Reshaping a minibinder for a DUF5606 protein

The site on this DUF5606 domain-containing protein, from a Flavobacteriales bacterium, mixes hydrophobic side chains, acidic groups and exposed backbone. A binder must cover the greasy parts while compensating the polar ones for the water they lose. All structures and binding outcomes here are computed, not measured.

Target: MNLEGIIAITGKAGLFKVISQGNNAVIVESLTDKKRMPITARYQANTLEEIGIYTLEDTTPLSEIFDTISKKENAKQSIDHKVSKEELINYFEEILPNYDEERVYISDIKKVIQWYNALQTAGLIELPKAEKKTPKKKETTEKV

Starting minibinder, 64 residues: SNPPFDGEEEALVERMLEEYLRRRREGAEPKETQKQIVREAGPPPWRAGAFLYRLMVRAAEAEQ

Predicted complex (target, then binder):
């Protein structure tokens, strides 16, 4: 999953794509309505490419989590982020069984699901085996 | 969550910006250099995205 240039802006719904940098501004485009706007240091935001989710051992990149959701959902929409806390936790435990429950809050889980669904609506969700190609040995090596 | 940056985090952003501008004077590409500098500085994984955002907007302000 390629998350390059995808940002979440605090206080703004949906996700944005960085279109250009420079000229005293960073220009982003809403994935929802395609409208462009400049952003500045007064906004608080997060680039999804660099986000990791805590596990008991280390951190799993958000892109890997989205690949797992896509594989489970066949690149379709995931569950509604507004379902019960119990449903959200059960769902996320299937996606990332070893996530660190002391550091990962229910609000973080909701955001991950919201972000996946926003990316899917924007046509940016892919089946993992198609685009995240890294040179790997043939599967025959792994069958032993 | 994404809390506001504290003084140590702002100081780190300032060091990142100084290094970014130095590499830019040598011809480095803006977007890849920003990512490299954030990764080299090694912020916590849950904060790395916020640092990249801060460097991105600070770089745009500094370069015109």
């Amino acid at each position: 999953m390629n998350l390059e240039g995808i940002i979440a802006i605090t206080g703004k719904a949906g996700l944005f794509k960085v279109i250009s940098q420079g000229n005293n501004a960073v220009i982003v485009e809403s994935l929802t309505d395609k409208k462009r706007m400049p952003i500045t240091a007064r906004y608080q935001a997060n680039t999804l490419e660099e986000i990791g989710i805590y596990t008991l051992e280390d951190t799993t990149p958000l892109s890997e989590i989205f690949d797992t959701i896509s594989k489970k959902e066949n690149a379709k929409q995931s569950i509604d982020h507004k379902v019960s806390k119990e449903e959200l936790i059960n769902y996320f435990e299937e996606i990332l069984p070893n996530y660190d429950e002391e550091r990962v809050y229910i609000s973080d889980i909701k955001k991950v699901i919201q972000w996946y669904n926003a990316l899917q609506t924007a046509g940016l969700i892919e089946l993992p085996k198609a685009e995240k190609k890294t040179p790997k040995k043939k599967e025959t090596t792994e069958k032993v | 969550s994404n809390p506001p940056f504290d003084g140590e985090e702002e100081a780190l952003v300032e060091r990142m910006l100084e290094e970014y501008l130095r590499r830019r004077r040598e011809g480095a590409e803006p977007k890849e250099t920003q990512k490299q500098i954030v990764r080299e500085a090694g912020p916590p994984p849950w904060r790395a995205g916020a640092f990249l955002y801060r460097l991105m907007v600070r770089a745009a302000e500094a370069e015109q």

Each round alters the best design so far, the incumbent, and changes carry forward only where stated. Residues belong to the binder unless assigned to the target.

Round 1 pairs P4→Y with G49→L. P4 grazes target Q44, while G49 in helix 3 hydrogen-bonds through its backbone to target T47. With these changes, predicted association deteriorates sharply, and no reliable pose emerges. Leucine may obstruct the close backbone approach, though either change could be responsible.

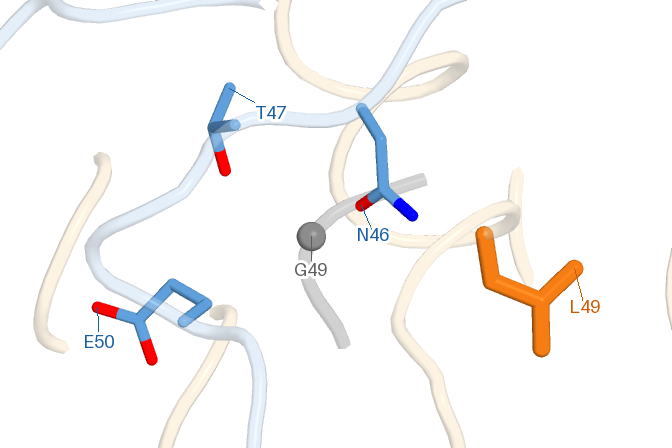
G49→L is laid onto the earlier pose beside target N46, T47 and E50, with the old side chain gray, the new orange and target residues blue. Throughout, dashed lines are the polar contacts of just the one model drawn; only those that persist from model to model count as bonds in the text.

Round 2 makes K31→Y in helix 2, where lysine brushes target Q21. The variant shows better predicted binding and becomes the incumbent. Tyrosine rests against target E4 and hydrogen-bonds to target E49, apparently outweighing the loss of the salt bridge from K35 to target E4.

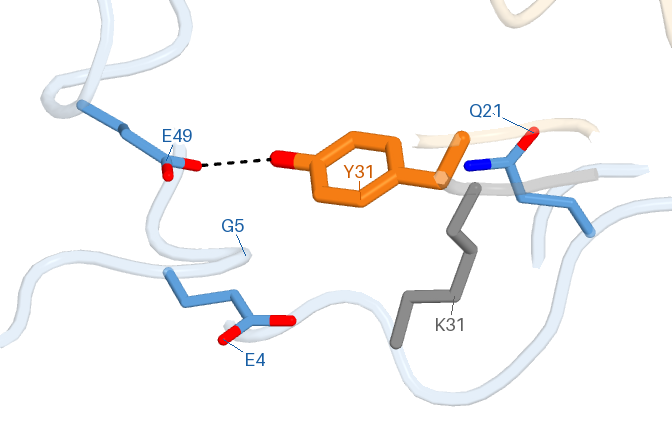
K31→Y is shown with target E4, Q21 and E49.

Round 3 combines K35→R and M56→W. K35 pairs with target E49, and M56 in helix 3 lies against target V18, Q21 and V26. Modelled binding gets worse, leaving the pose uncertain. A rigid indole may not fit where methionine can bend, but the arginine could also contribute.

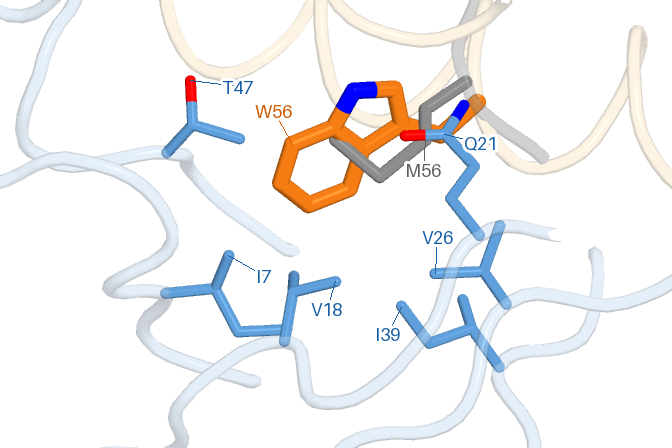
M56→W is shown with target V18, Q21 and V26.

Round 4 tries N2→F and Y53→R. N2, in the opening loop, hydrogen-bonds to target T10 and A45. Y53 in helix 3 contacts target I39, Y43 and A45 and bonds to the target's T40 backbone. The predicted call is a large loss, without a dependable pose. Burying charge among hydrophobic residues is a plausible cost, as is removing the asparagine's amide.

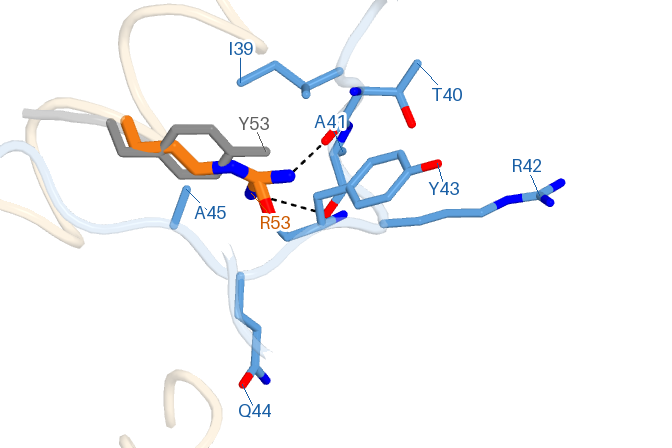
Y53→R is shown with target I39, T40, Y43 and A45.

Round 5 tests E61→A in helix 3, where glutamate skims target N24 and A41. The prediction: a probable wash. Alanine keeps a faint contact with target N24, suggesting that the carboxylate contributes little here.

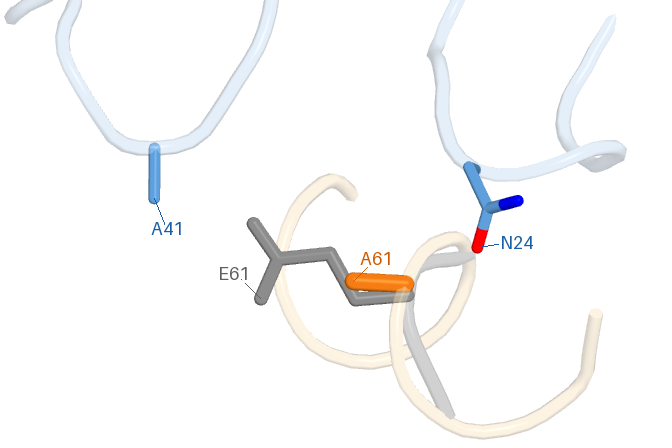
E61→A is shown with target N24 and A41.

Round 6 makes Q34→V in helix 2, replacing a hydrogen-bond partner of target Q21. The expected consequence is weakened binding, and the binder cannot be placed with confidence. Valine's side chain cannot make that bond, and its branching may also suit the helix poorly.

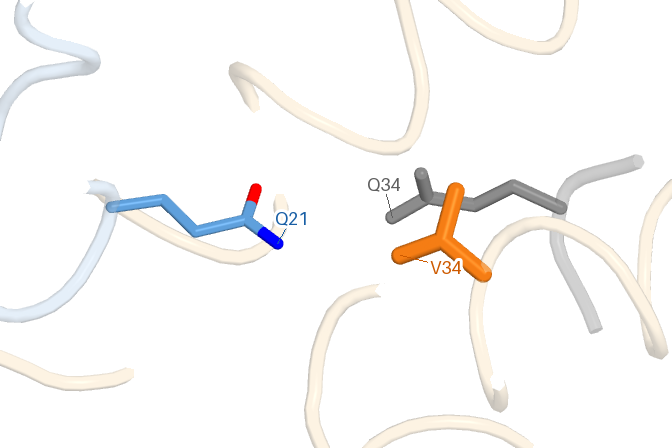
Q34→V is shown with target Q21.

Round 7 tries Q34→L at the same contact with target Q21. With leucine, modelled association seems to deteriorate. It hardly reaches that glutamine, and A60 loses target N24 and A25, although Y53 gains target I7. Since leucine is comfortable in helices, the missing hydrogen bond is the likelier explanation for both substitutions.

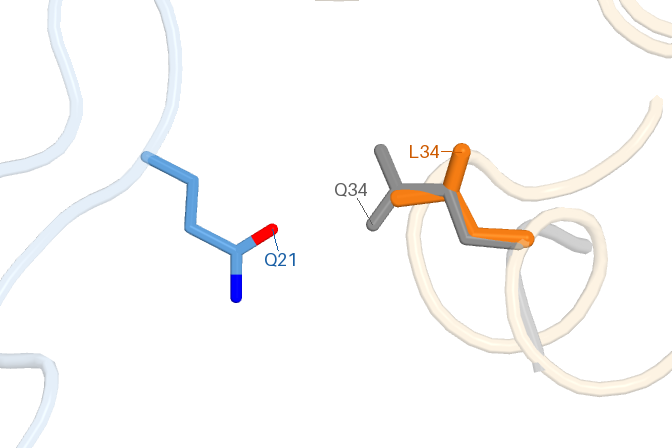
Q34→L is shown with target Q21.

Round 8 makes G49→I alone, where the glycine backbone bonds to target N46 and T47. The variant shows far poorer predicted binding and has no trustworthy pose. Together with round 1, this suggests that the helix sits too close to the target strand to admit a bulky side chain.

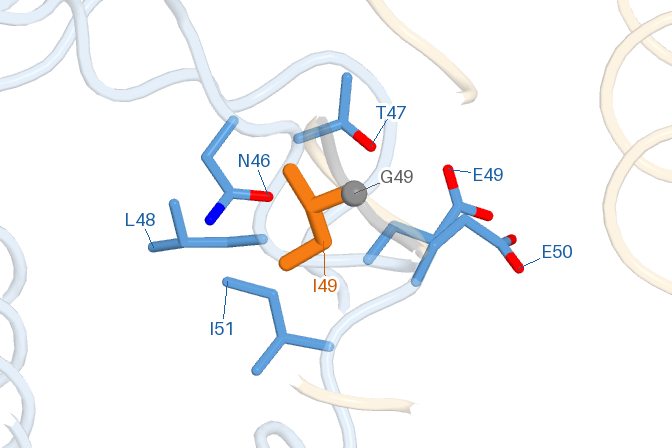
G49→I is laid onto the earlier pose beside target N46, T47 and E50.

Round 9 joins N2→Q and Y31→N. N2 bonds to target T10 and A45, while Y31 engages target E4 and E49. Computed binding gets worse. Q2 only brushes the target, N31 bonds to target Q21 instead, and A60 loses target N24 and A25. Both changes give up existing interactions, so either may explain the decline.

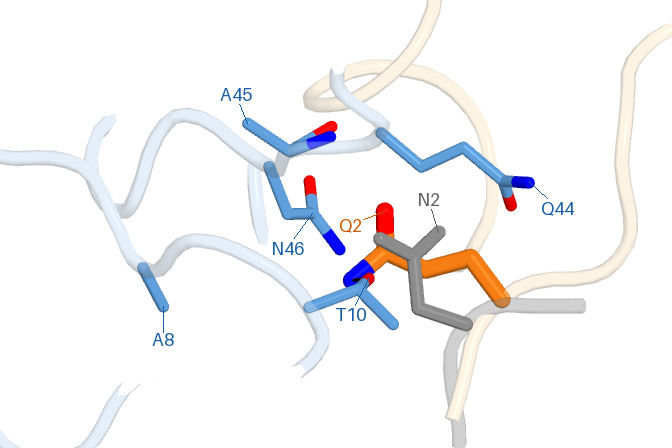
N2→Q is shown with target T10, Q44, A45 and N46.

Round 10 tests W46→N at the start of helix 3, where tryptophan lightly touches target N46 and G52. The predicted call is no appreciable change. The new asparagine lies against target Y54, and the large ring appears dispensable in this pose.

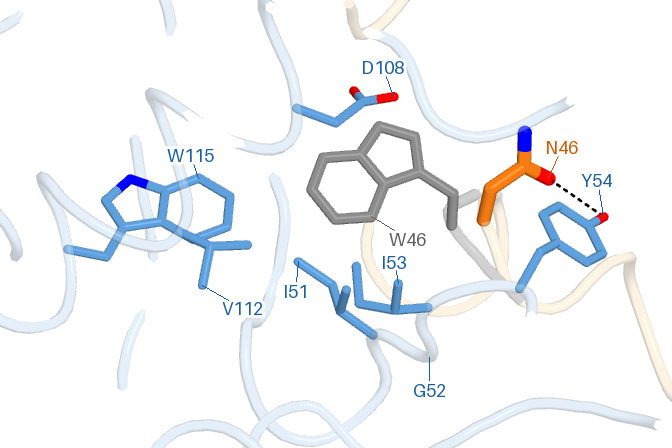
W46→N is shown with target G52, Y54, D108 and W115.

Round 11 combines P45→F and A60→H. Loop residue P45 contacts target G52, Y54 and T59, and A60 in helix 3 contacts target G22 and A25. Their backbones bond to target G52 and N24, respectively. The prediction: probable impairment. Histidine spreads along target Q21 through V26 and adds hydrogen bonds, but F45 retains only target T59, and N2, A48 and V57 lose contacts. Added bulk at either position may shift the binder, making local gains costly elsewhere.

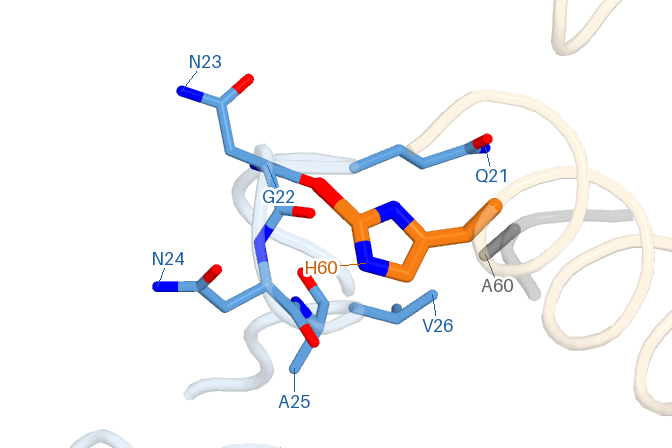
A60→H is shown with target Q21 through V26.

Round 12 makes Y53→Q, replacing the ring that meets target I39, Y43 and A45 and bonds to target T40. The expected consequence is weakened binding. Glutamine keeps only target A45, probably leaving the hydrophobic patch underfilled.

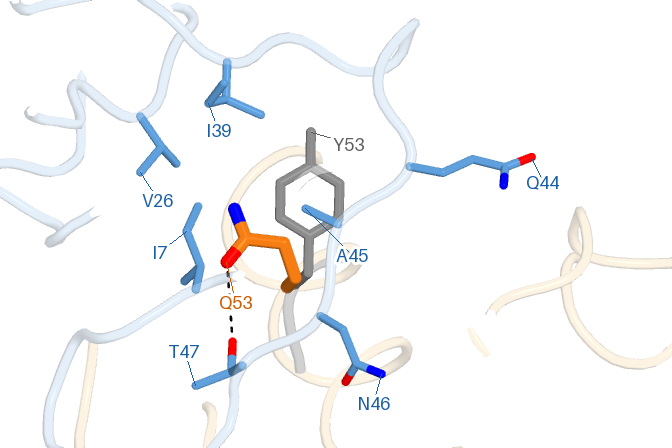
Y53→Q is shown with target I7, V26, I39 and A45.

Round 13 tries Y53→F, removing just the hydroxyl that bonds to the target's T40 backbone. With this change, predicted association improves, giving a new incumbent. The ring contacts target I7, V26, I39, A45 and T47. E61 gains target N24, while M56 loses target V26. Without a polar tip to satisfy, the ring can probably settle further into the hydrophobic patch, which also fits the glutamine and arginine results.

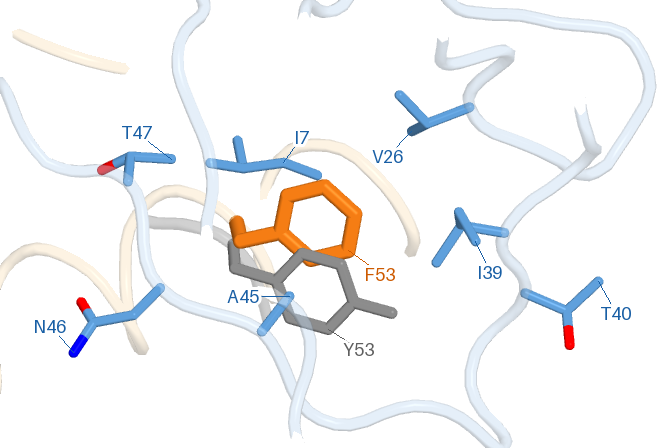
Y53→F is shown with target I7, V26, I39, A45 and T47.

Round 14 pairs S1→D with L52→A. The terminal serine grazes target T10, and L52 in helix 3 leans on target T47 and E50. The variant shows poorer modelled binding. D1 scarcely meets target K111. A52 keeps leucine's partners, but G49 loses a hydrogen bond to target T47, and F53 trades target V26 for Y43. Alanine may support the helix less well, although its effect is not isolated.

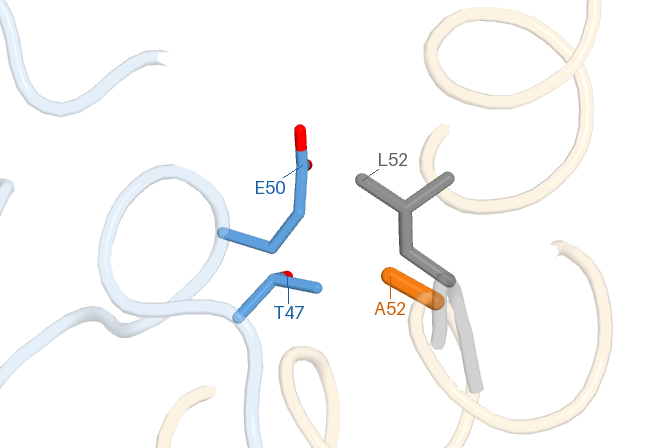
L52→A is shown with target T47 and E50.

Round 15 makes P3→E in the opening loop, where proline skims target Q44. Predicted binding stays about where it was. Glutamate makes the same marginal contact, so this side chain seems to matter little.

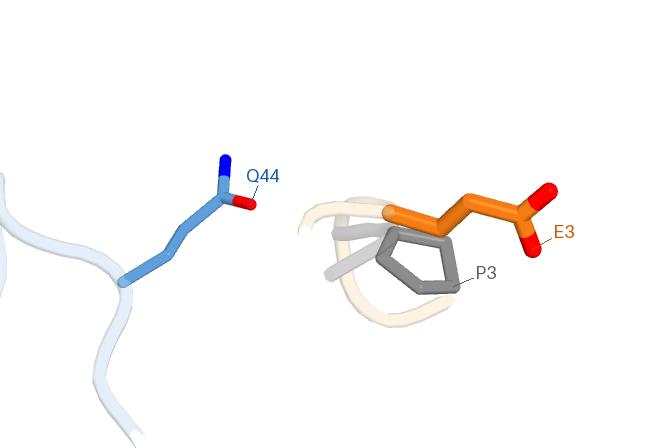
P3→E is shown with target Q44.

Round 16 tests V57→Y in helix 3, where valine rests on target T40 and A41. The predicted call is a loss. Tyrosine keeps both and bonds to the target's A41 backbone, but R54 loses its own bond there and E61 leaves target N24. The larger ring seems to gain its bond at its neighbours' expense.

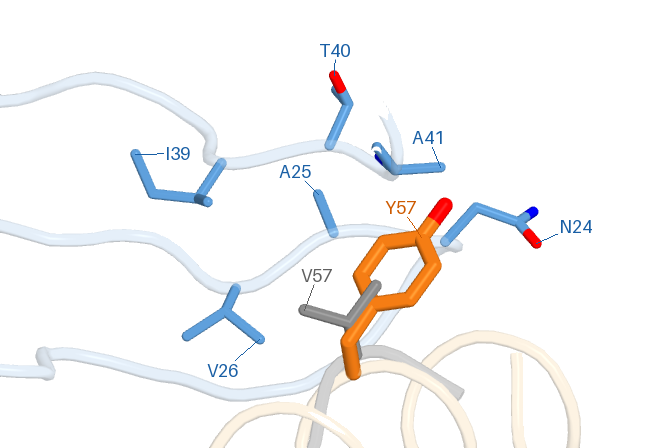
V57→Y is shown with target N24, T40 and A41.

Round 17 makes L52→M at the contact with target T47 and E50. The prediction: probable improvement, and the change is kept. Methionine has the same partners, while N2 regains target T10 and M56 regains target V26. A long, flexible chain may let the helix seat better while supplying bulk that alanine lacks.

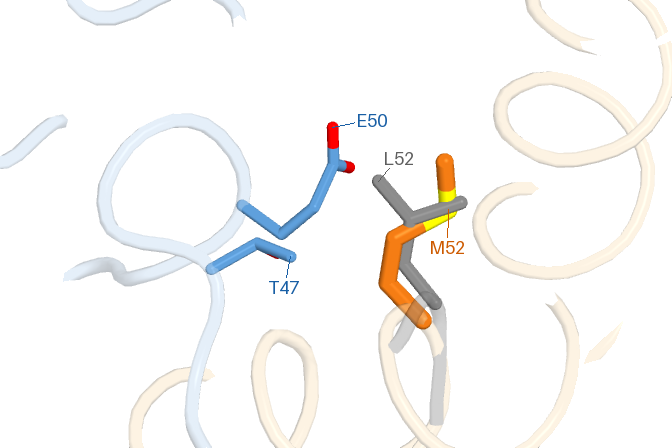
L52→M is shown with target T47 and E50.

Round 18 combines N2→D and P45→G. N2 bonds to target T10, and P45 lies against target G52, Y54 and T59. The expected consequence is strengthened binding, and both changes are kept. D2 hydrogen-bonds to target Q44 and N46. G45 gives up proline's packing but retains the backbone bond to target G52, and W46 gains target K111. A freer loop may help the tryptophan settle, but the aspartate could equally account for the gain.

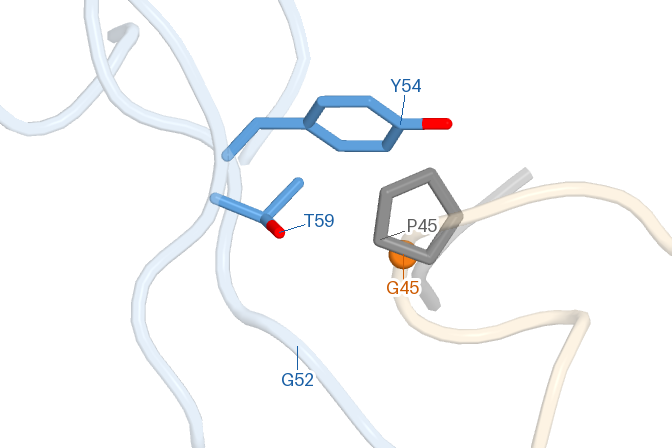
P45→G is shown with target G52, Y54 and T59.

The best design overall carries N2→D, K31→Y, P45→G, L52→M and Y53→F. It is predicted to bind far better than the start, with a confidently modelled interface.

Final sequence: SDPPFDGEEEALVERMLEEYLRRRREGAEPYETQKQIVREAGPPGWRAGAFMFRLMVRAAEAEQ

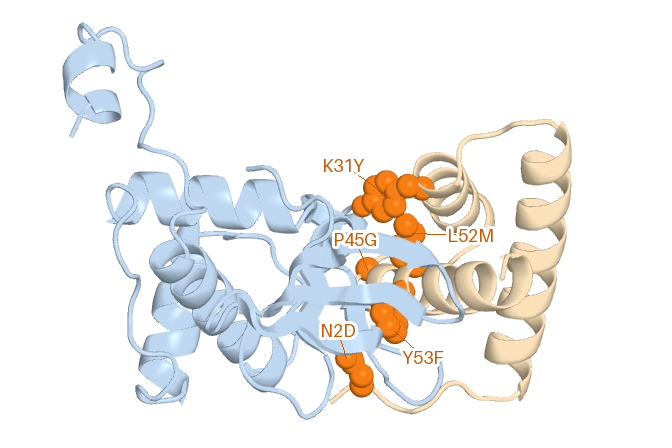
The final complex shows the target in pale blue and the binder in pale orange, with side chains that differ from the start as orange spheres.

The predictions favor a binder whose helix 3 lies close against the target. That means glycine at 49 beside target T47, methionine at 52 over target T47 and E50, and phenylalanine at 53 among target I7, I39 and A45. Compact valine is preferred to tyrosine at 57. M56 and A60 are worth retaining, though their replacements appear only in paired changes.

Around this core, the predictions favor tyrosine at 31 for target E4 and E49, and glutamine at 34 for target Q21. D2 and G45 are supported as a pair. Positions 3 and 61 tolerate the substitutions tried. So does 46 in an earlier pose, but the final tryptophan nestles among target I51, I53, V112 and W115 and may no longer be expendable. The changes to avoid are bulk at 49, a polar or charged replacement for the ring at 53, aliphatic residues at 34, and enlargements that add local contacts while disrupting others.